# Nanobody design against a bacterial Smr domain-containing protein

Target, an Smr domain-containing protein: MSFSEGDAVTVIKLKKEGVIQKALRGGGYRVAINQLCITCKEDELKASTAVQSGAHRQKRGVKKLASAQVKEIDLHGQSVEKAKELVLEFINQGVLSGETRLHIIHGHGSGKVKTGVHSLLSTLDVAKRFEISRTNSGVTVVYL

Starting nanobody, numbered sequentially along the chain: EVQLVESGGGLVQAGGSLRLSCVASGITVSDSSLAWYRQPPGNERDWVATIKPESIFYADSVKGRFTVSRDNAKNTLYLQMNSLEPEDTATYYCWDYKNEIWGQGTLVTVSS

In silico complex, binder last:
Amino acid sequence: MSFSEGDAVTVIKLKKEGVIQKALRGGGYRVAINQLCITCKEDELKASTAVQSGAHRQKRGVKKLASAQVKEIDLHGQSVEKAKELVLEFINQGVLSGETRLHIIHGHGSGKVKTGVHSLLSTLDVAKRFEISRTNSGVTVVYL
Amino acid sequence: EVQLVESGGGLVQAGGSLRLSCVASGITVSDSSLAWYRQPPGNERDWVATIKPESIFYADSVKGRFTVSRDNAKNTLYLQMNSLEPEDTATYYCWDYKNEIWGQGTLVTVSS
């Protein structure tokens, strides 16, 4: 099933409501969730019956004055699904606060949390790049 | 199966230009988050540029000299490198953030 601009959708694996912003040339979609836009494949979305609301595009932000900054998040002990939810909110708050560099602590275990987080980060428009910390392989550094 | 294959490297004089290619299979370049990285001899890999479906980002050291583009019909990512300097000497790699796949690399040598 295809989607059109303005359609309300659920991003299935994130259990988040979003609004279709644009169909991409390769068959994916740009989906707005709160302050973020993510790239999703069609099979990652389902139609939502929720009342559509405009997702705001928050790309015109100006640097803001000092506030208590949360520059890292610790995901130890979290399921992959919960870790993705936490990271999405963490990135959203970083954008609102004007952060340019964030640290995500996922640990060294099986690598499943790291892999899930990296998959999410790869879909985010605001994530300029991300990489494993050169001094701690249990940490991913994200640049906004 | 995702594969990335770089080409176009070579020896070039300082001030010269080169265009690198990264041919992708197993992904759609227009929908992907991809990057160029480079590894100078004896050093760690450094980020050069990222391209996303609707945005492009560059490292400060290459802004104004390097341009990323893509050809969707050929499923290929390009790096146009102008005003090359000896410090641009490196093996250049393309990277797929989602699948965490590197290409094999292509060597660029900039002579003074």
């Amino acid at each position: 099933m295809s989607f059109s601009e303005g359609d309300a959708v659920t991003v299935i694996k994130l259990k988040k409501e979003g609004v279709i912003q644009k169909a991409l040339r390769g068959g994916g979609y740009r989906v707005a969730i709160n302050q973020l836009c993510i790239t999703c494949k069609e099979d990652e979305l389902k139609a939502s019956t929720a009342v559509q609301s405009g997702a705001h595009r928050q790309k015109r932000g100006v640097k803001k004055l000092a506030s208590a900054q949360v520059k890292e998040i610790d995901l130890h002990g979290q399921s992959v699904e919960k870790a993705k939810e936490l990271v999405l909110e963490f990135i959203n708050q970083g954008v609102l606060s004007g952060e340019t560099r964030l640290h995500i602590i996922h640990g060294h275990g099986s690598g499943k949390v790291k892999t899930g987080v990296h998959s999410l980060l790869s879909t985010l428009d605001v994530a300029k790049r991300f990489e494993i910390s050169r001094t701690n392989s249990g940490v991913t550094v994200v640049y906004l | 199966e995702v594969q990335l294959v770089e080409s176009g490297g070579g020896l070039v004089q300082a001030g010269g230009s080169l265009r690198l290619s990264c041919v992708a299979s197993g992904i759609t370049v227009s929908d992907s988050s991809l990057a160029w990285y480079r590894q100078p001899p004896g050093n760690e890999r450094d980020w050069v540029a990222t391209i996303k479906p609707e945005s492009i980002f560059y490292a400060d050291s290459v802004k104004g000299r390097f341009t990323v583009s893509r050809d969707n019909a050929k499923n290929t990512l390009y790096l146009q490198m102008n005003s090359l300097e000896p410090e641009d000497t490196a093996t250049y790699y393309c990277w797929d953030y989602k699948n965490e796949i590197w290409g094999q690399g292509t060597l660029v040598t900039v002579s003074s």

All structures and binding changes here come from computed predictions of each variant's interface, not from measurement.

## 1. Ser30Glu, Glu54Trp, Ser55Lys

When Ser30Glu, Glu54Trp and Ser55Lys go into the binder, predicted affinity rises, and this variant becomes the current lead. In CDR2, position 54 gives up a salt bridge with target Lys22 to pack on target Leu24 and Arg30, whose long side chains plausibly suit a broad ring. Lys55 packs on target Asp125, which serine only grazed. In CDR1, position 30 moves its hydrogen bond from the backbone of target Gly26 to that of Arg25. No single mutation can take the credit.

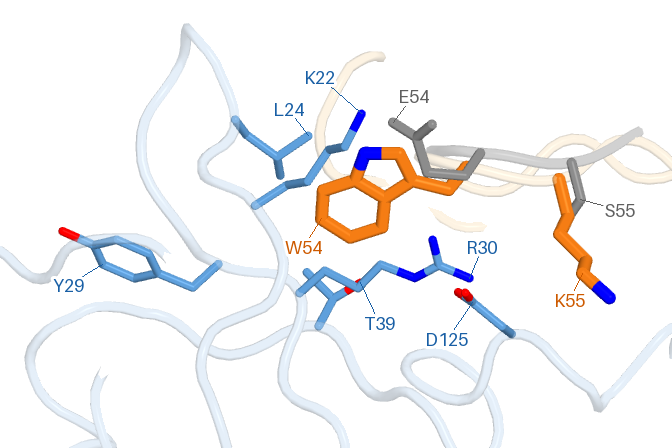
Glu54Trp and Ser55Lys near target Lys22, Leu24, Arg30 and Asp125, with old side chains gray, new ones orange and target residues blue. The close-ups each come from a single predicted structure, whose polar contacts are dashed; the discussion ignores those that don't recur across predictions.

## 2. Asp31Ser

Asp31Ser is predicted to make a better binder and is carried forward. This CDR1 aspartate packed on target Leu24, while serine only brushes Leu24 and Gly27. Binder Glu30 gains a hydrogen bond to the target's Gly26 backbone. A small, neutral residue may let its neighbor settle against this loop.

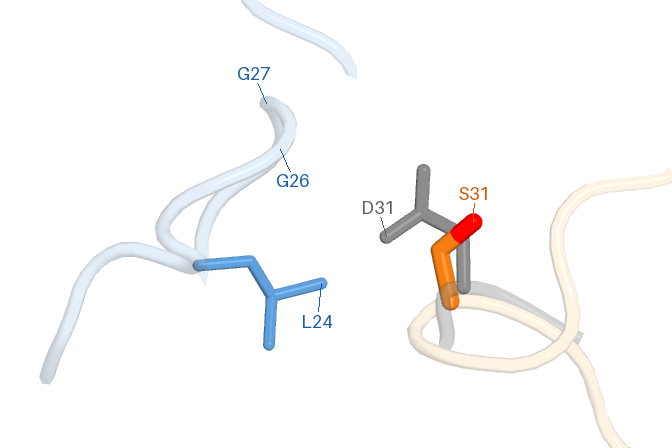
Asp31Ser beside target Leu24, Gly26 and Gly27.

## 3. Lys52Arg, Trp54Tyr, Lys98Arg

Grafting Lys52Arg, Trp54Tyr and Lys98Arg onto the current lead greatly loosens its predicted grip. Arg52 keeps lysine's hydrogen bonds to the backbone of target Leu124 and Ala127 and adds one to Ser122. Tyr54 loses tryptophan's contact with target Thr39. In CDR3, Arg98 leaves the like charge of target Lys41 but makes only glancing contacts. These changes do not readily explain so large a loss.

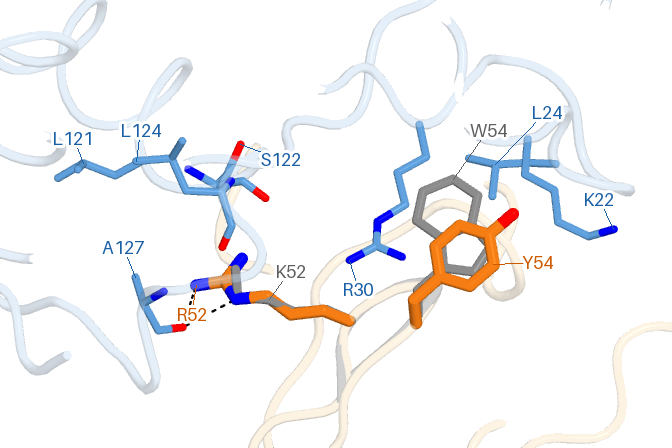
Lys52Arg and Trp54Tyr with target Lys22, Leu24, Arg30, Ser122, Leu124 and Ala127.

## 4. Lys52Pro

With Lys52Pro in the binder, predicted affinity falls sharply, and the complex can no longer be modelled with confidence. Lys52 hydrogen-bonded to the backbone of target Leu124 and Ala127, just past a helix end where exposed carbonyls typically welcome a positive charge. Proline cannot donate those bonds and may also distort CDR2.

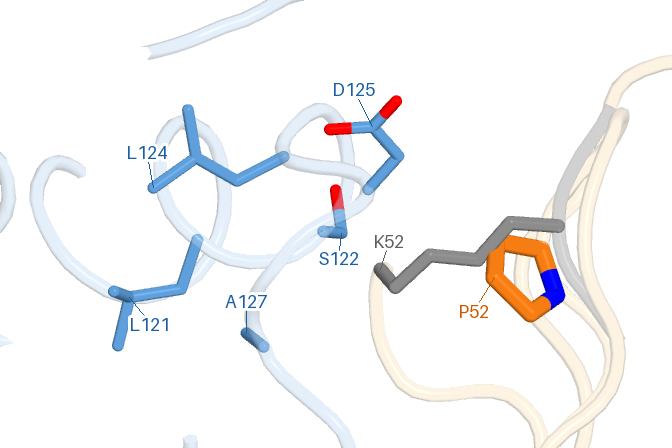
Lys52Pro with target Leu124, Asp125 and Ala127.

## 5. Ser33Ala, Trp54Asn, Lys55Ser

The combination of Ser33Ala, Trp54Asn and Lys55Ser is predicted to bind far worse. Ala33 in CDR1 packs on target Ser122 just as serine did. Asn54, however, retains only Arg30 from a target patch that also included Lys22, Leu24 and Thr39, and Ser55 scarcely reaches target Asp125. Lost CDR2 packing is the likeliest cause.

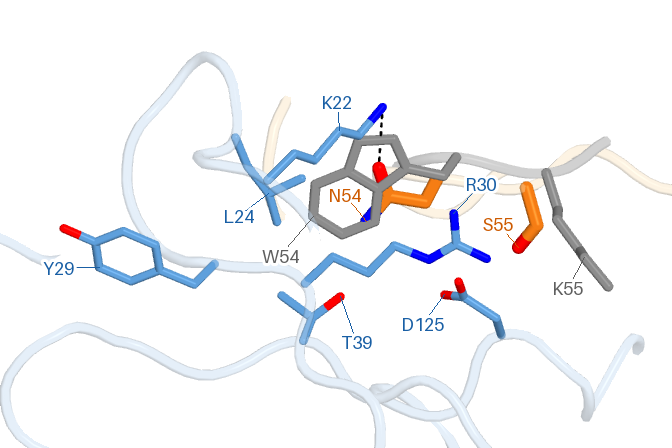
Trp54Asn and Lys55Ser with target Lys22, Leu24, Arg30, Thr39 and Asp125.

## 6. Ser31Lys

Adding Ser31Lys to the current lead greatly weakens its predicted hold. Lysine makes more contact than serine, packing on target Leu24 and hydrogen-bonding to the Gly26 backbone. But binder Glu30 loses both of those same contacts, and binder Pro53 comes off Leu24. Since serine also outperforms aspartate here, position 31 seems to serve best by leaving room for its neighbors.

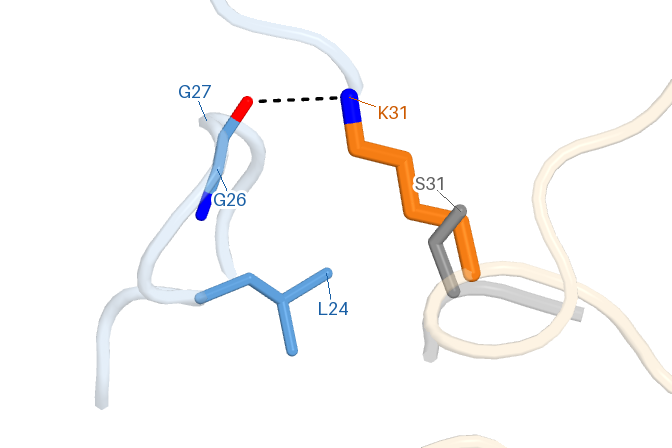
Ser31Lys beside target Leu24, Gly26 and Gly27.

## 7. Pro53Ile, Trp54Phe, Tyr97Leu

When Pro53Ile, Trp54Phe and Tyr97Leu go in, predicted affinity drops steeply. Ile53 still packs on target Leu24, but Phe54 loses target Lys22 and Thr39. In CDR3, Leu97 keeps target Phe130 and trades Arg129 for Ser122. The binder shifts on the target, and its Glu30 loses contact with Leu24 and Gly26. A smaller ring or the loss of proline's rigidity could contribute.

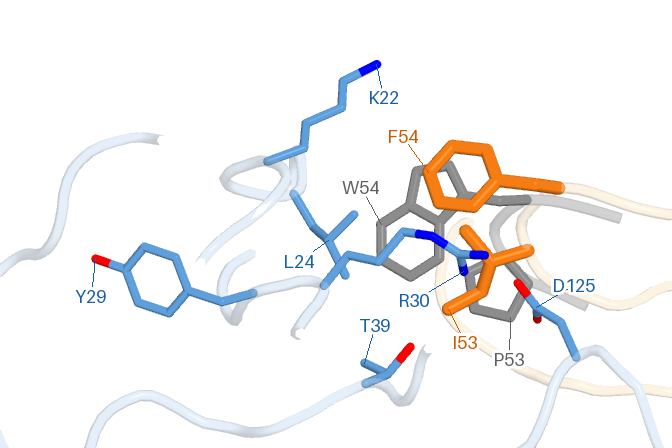
Pro53Ile and Trp54Phe with target Lys22, Leu24, Arg30 and Thr39.

## 8. Lys52Thr, Phe57Trp, Tyr97Leu

Lys52Thr, Phe57Trp and Tyr97Leu together give a far worse predicted binder, with no reliable placement on the target. In the current lead, Phe57 of CDR2 packs on target Lys128, and Tyr97 on target Arg129 and Phe130. Threonine is probably too short to reproduce Lys52's backbone hydrogen bonds, though the other mutations may share the blame.

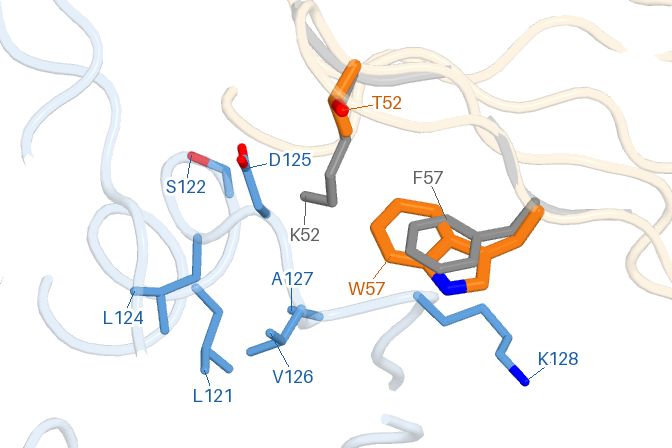
Lys52Thr and Phe57Trp, overlaid on the current lead's pose, with target Leu124, Asp125, Ala127 and Lys128.

## 9. Pro53Val, Phe57Leu, Tyr97Glu

Grafting on Pro53Val, Phe57Leu and Tyr97Glu loosens the predicted grip severely. Val53 keeps target Leu24 and adds Thr39, and Leu57 still packs on target Lys128. Glu97 loses target Arg129 and sets a carboxylate against Phe130, probably a poor match for a nonpolar ring. Binder Glu30 again loses Leu24 and Gly26, so the damage extends beyond the mutated sites.

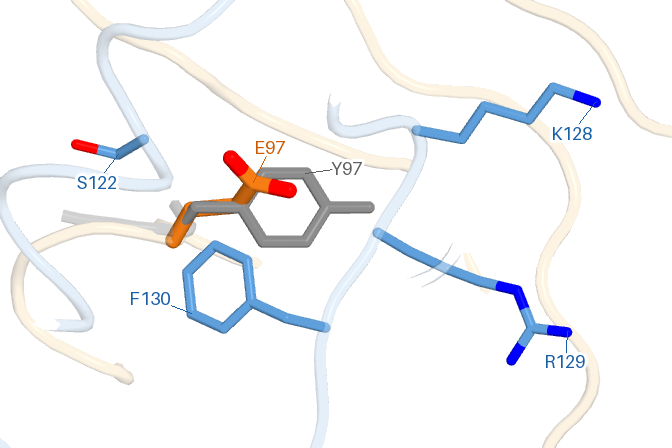
Tyr97Glu with target Ser122, Lys128, Arg129 and Phe130.

## 10. Ser33Ala, Tyr97Met, Lys98His

With Ser33Ala, Tyr97Met and Lys98His, predicted affinity rises, and all three join the current lead. Lys98 sat near the like charge of target Lys41, whereas the largely neutral His98 hydrogen-bonds to Ser119 and Ser122 on the target helix. Met97 keeps target Phe130 and exchanges Arg129 for Ser122, where Ala33 also stays packed. Binder Trp95 and Glu100 gain packing on target Phe130 and His118 respectively, and Lys52 adds a bond to the target's Leu121 backbone. Histidine offers the clearest chemical explanation, but its effect is not isolated.

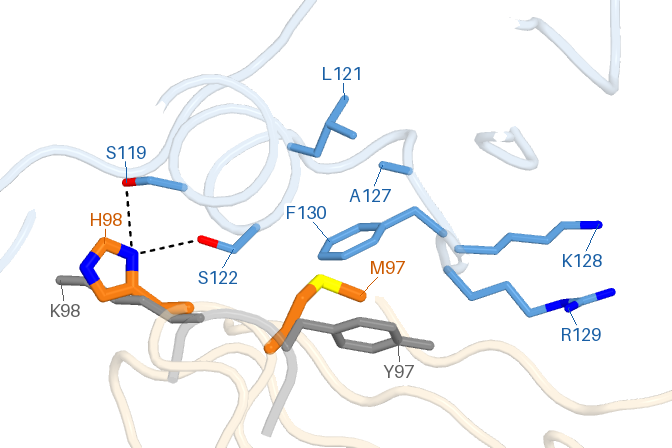
Tyr97Met and Lys98His with target Ser119, Ser122, Arg129 and Phe130.

## 11. Lys52Arg

Lys52Arg alone is predicted to make a far worse binder. Arginine preserves the hydrogen bonds to the backbone of target Leu121, Ser122, Leu124 and Ala127, and even adds packing. Yet binder Ala33 loses target Ser122, and Trp54 loses target Tyr29 and Thr39. The bulkier guanidinium may push the surrounding interface out of register, suggesting that this site needs lysine's shape as well as its charge.

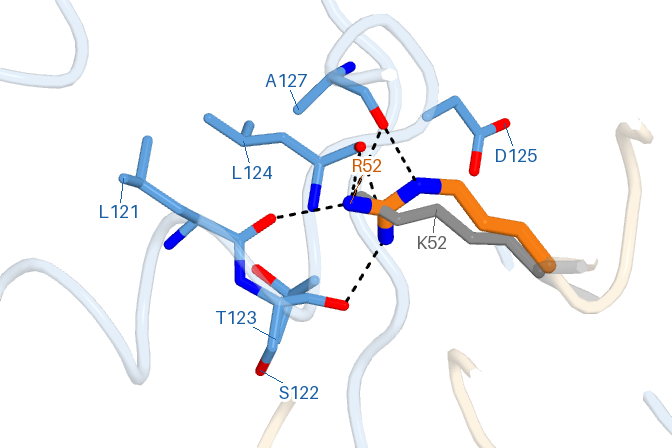
Lys52Arg with target Leu121, Ser122, Leu124, Asp125 and Ala127.

## 12. Lys55Tyr, Phe57Ser, Met97Asn

Placing Lys55Tyr, Phe57Ser and Met97Asn on the current lead greatly weakens its predicted hold and leaves its position uncertain. The original residues packed on target Asp125, Lys128 and the Ser122/Phe130 pair, respectively. Replacing two hydrophobic side chains with small polar ones plausibly costs more than is gained by removing Lys55's charge from near target Arg30.

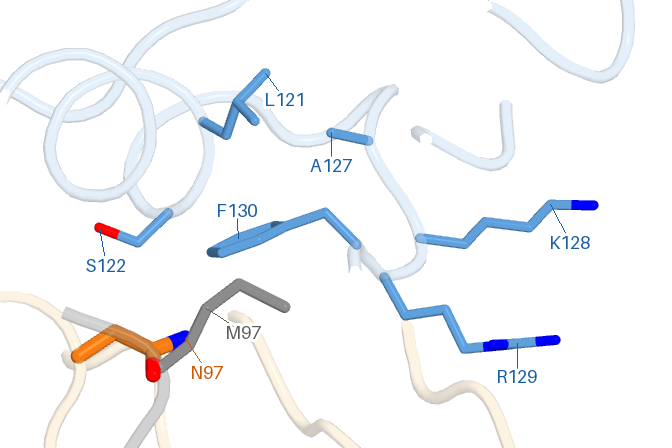
Met97Asn with target Ser122, Arg129 and Phe130.

## 13. Lys55Gly, Met97Tyr, His98Glu

When Lys55Gly, Met97Tyr and His98Glu go in, predicted affinity falls. Gly55 makes no lasting contact, giving up lysine's packing on target Asp125. Tyr97 returns to target Arg129 and Phe130, while Glu98 bonds to target Ser119 but not Ser122. Binder Lys52 also loses its bond to Ser122. Tyrosine served in earlier leads, so the thinner polar network and missing Lys55 are likelier causes.

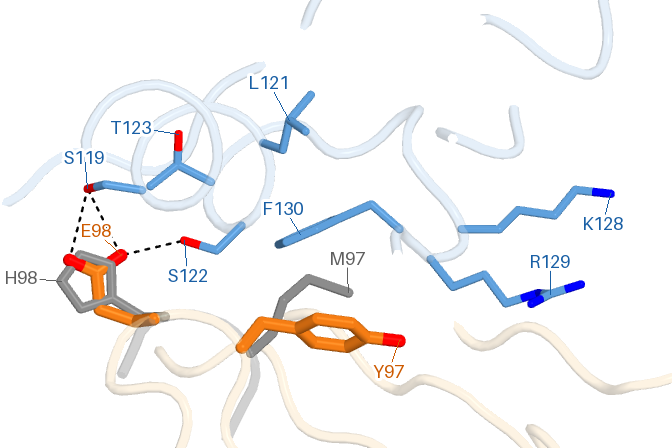
Met97Tyr and His98Glu with target Ser119, Ser122, Arg129 and Phe130.

## 14. Pro53Leu, Phe57Leu, Met97Asn

Pro53Leu, Phe57Leu and Met97Asn yield a far worse predicted binder with no dependable binding orientation. They replace residues that packed on target Leu24, Lys128 and the Ser122/Phe130 pair. Both variants carrying Asn97 lose a trustworthy pose, which hints that Phe130 needs a more hydrophobic partner, although both also alter Phe57.

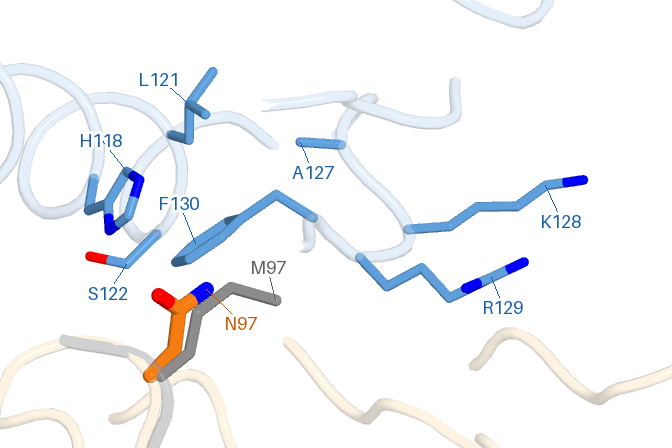
Met97Asn, overlaid on the current lead's pose, with target Ser122, Arg129 and Phe130.

## 15. Trp54Glu, Lys55Ser, Glu100Ala

Grafting Trp54Glu, Lys55Ser and Glu100Ala onto the current lead greatly loosens its predicted grip. Glu54 restores the salt bridge to target Lys22 but loses target Tyr29 and Thr39. Ser55 trades packing on target Asp125 for a hydrogen bond to its backbone. In CDR3, Ala100 gives up glutamate's hydrogen bond to target His118 and its packing on His118 and Phe130. The new polar contacts apparently cannot offset these losses.

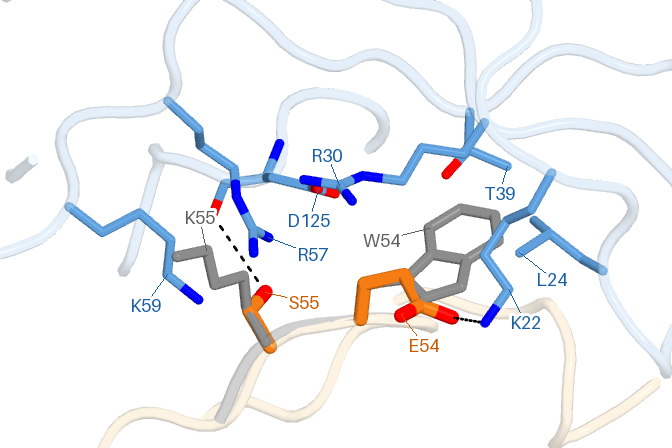
Trp54Glu and Lys55Ser with target Lys22, Leu24, Arg30, Thr39 and Asp125.

## The best design and what the predictions favor

The best design is the lead from trial 10, carrying Ser30Glu, Asp31Ser, Ser33Ala, Glu54Trp, Ser55Lys, Tyr97Met and Lys98His. It is predicted to bind far better than the start, with a confidently modelled interface.

Its sequence: EVQLVESGGGLVQAGGSLRLSCVASGITVESSALAWYRQPPGNERDWVATIKPWKIFYADSVKGRFTVSRDNAKNTLYLQMNSLEPEDTATYYCWDMHNEIWGQGTLVTVSS

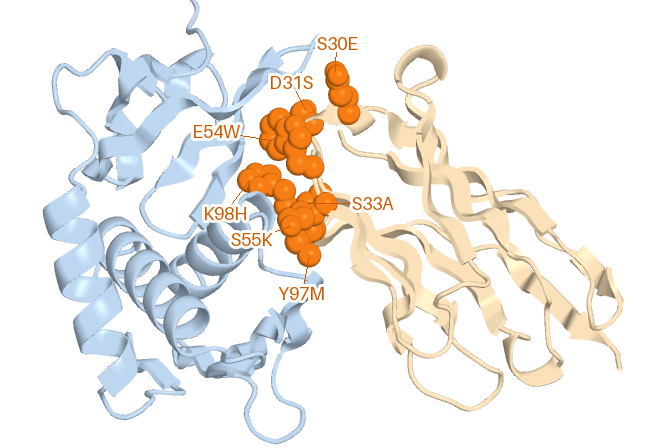
The whole final complex, with the target pale blue, the binder pale orange and side chains that differ from the start as orange spheres.

The predictions most clearly favor lysine at binder position 52, bonding to the target backbone between Leu121 and Ala127, and a small, neutral residue at 31, leaving Glu30 room against target Leu24, Arg25 and Gly26. Both preferences rest on single mutations.

Evidence from combined mutations favors a broad tryptophan at 54 over target Lys22, Leu24, Tyr29, Arg30 and Thr39, flanked by Pro53 on Leu24 and Lys55 on Asp125. It also supports Phe57 against target Lys128, methionine or tyrosine at 97 against Phe130, and the hydrogen-bonding His98 and Glu100 along the target's His118–Ser122 helix. Binder Thr50 and framework Trp47, on target Lys128, and Glu44, paired with target Arg134, contribute contacts but remain untested.

The predictions argue against replacing Lys52, even with arginine, or crowding position 31. More tentatively, they disfavor shrinking Trp54, replacing Pro53 or Phe57, and putting asparagine or glutamate at 97. Extra contacts at a mutated site are poor evidence of improvement when its neighbors lose theirs.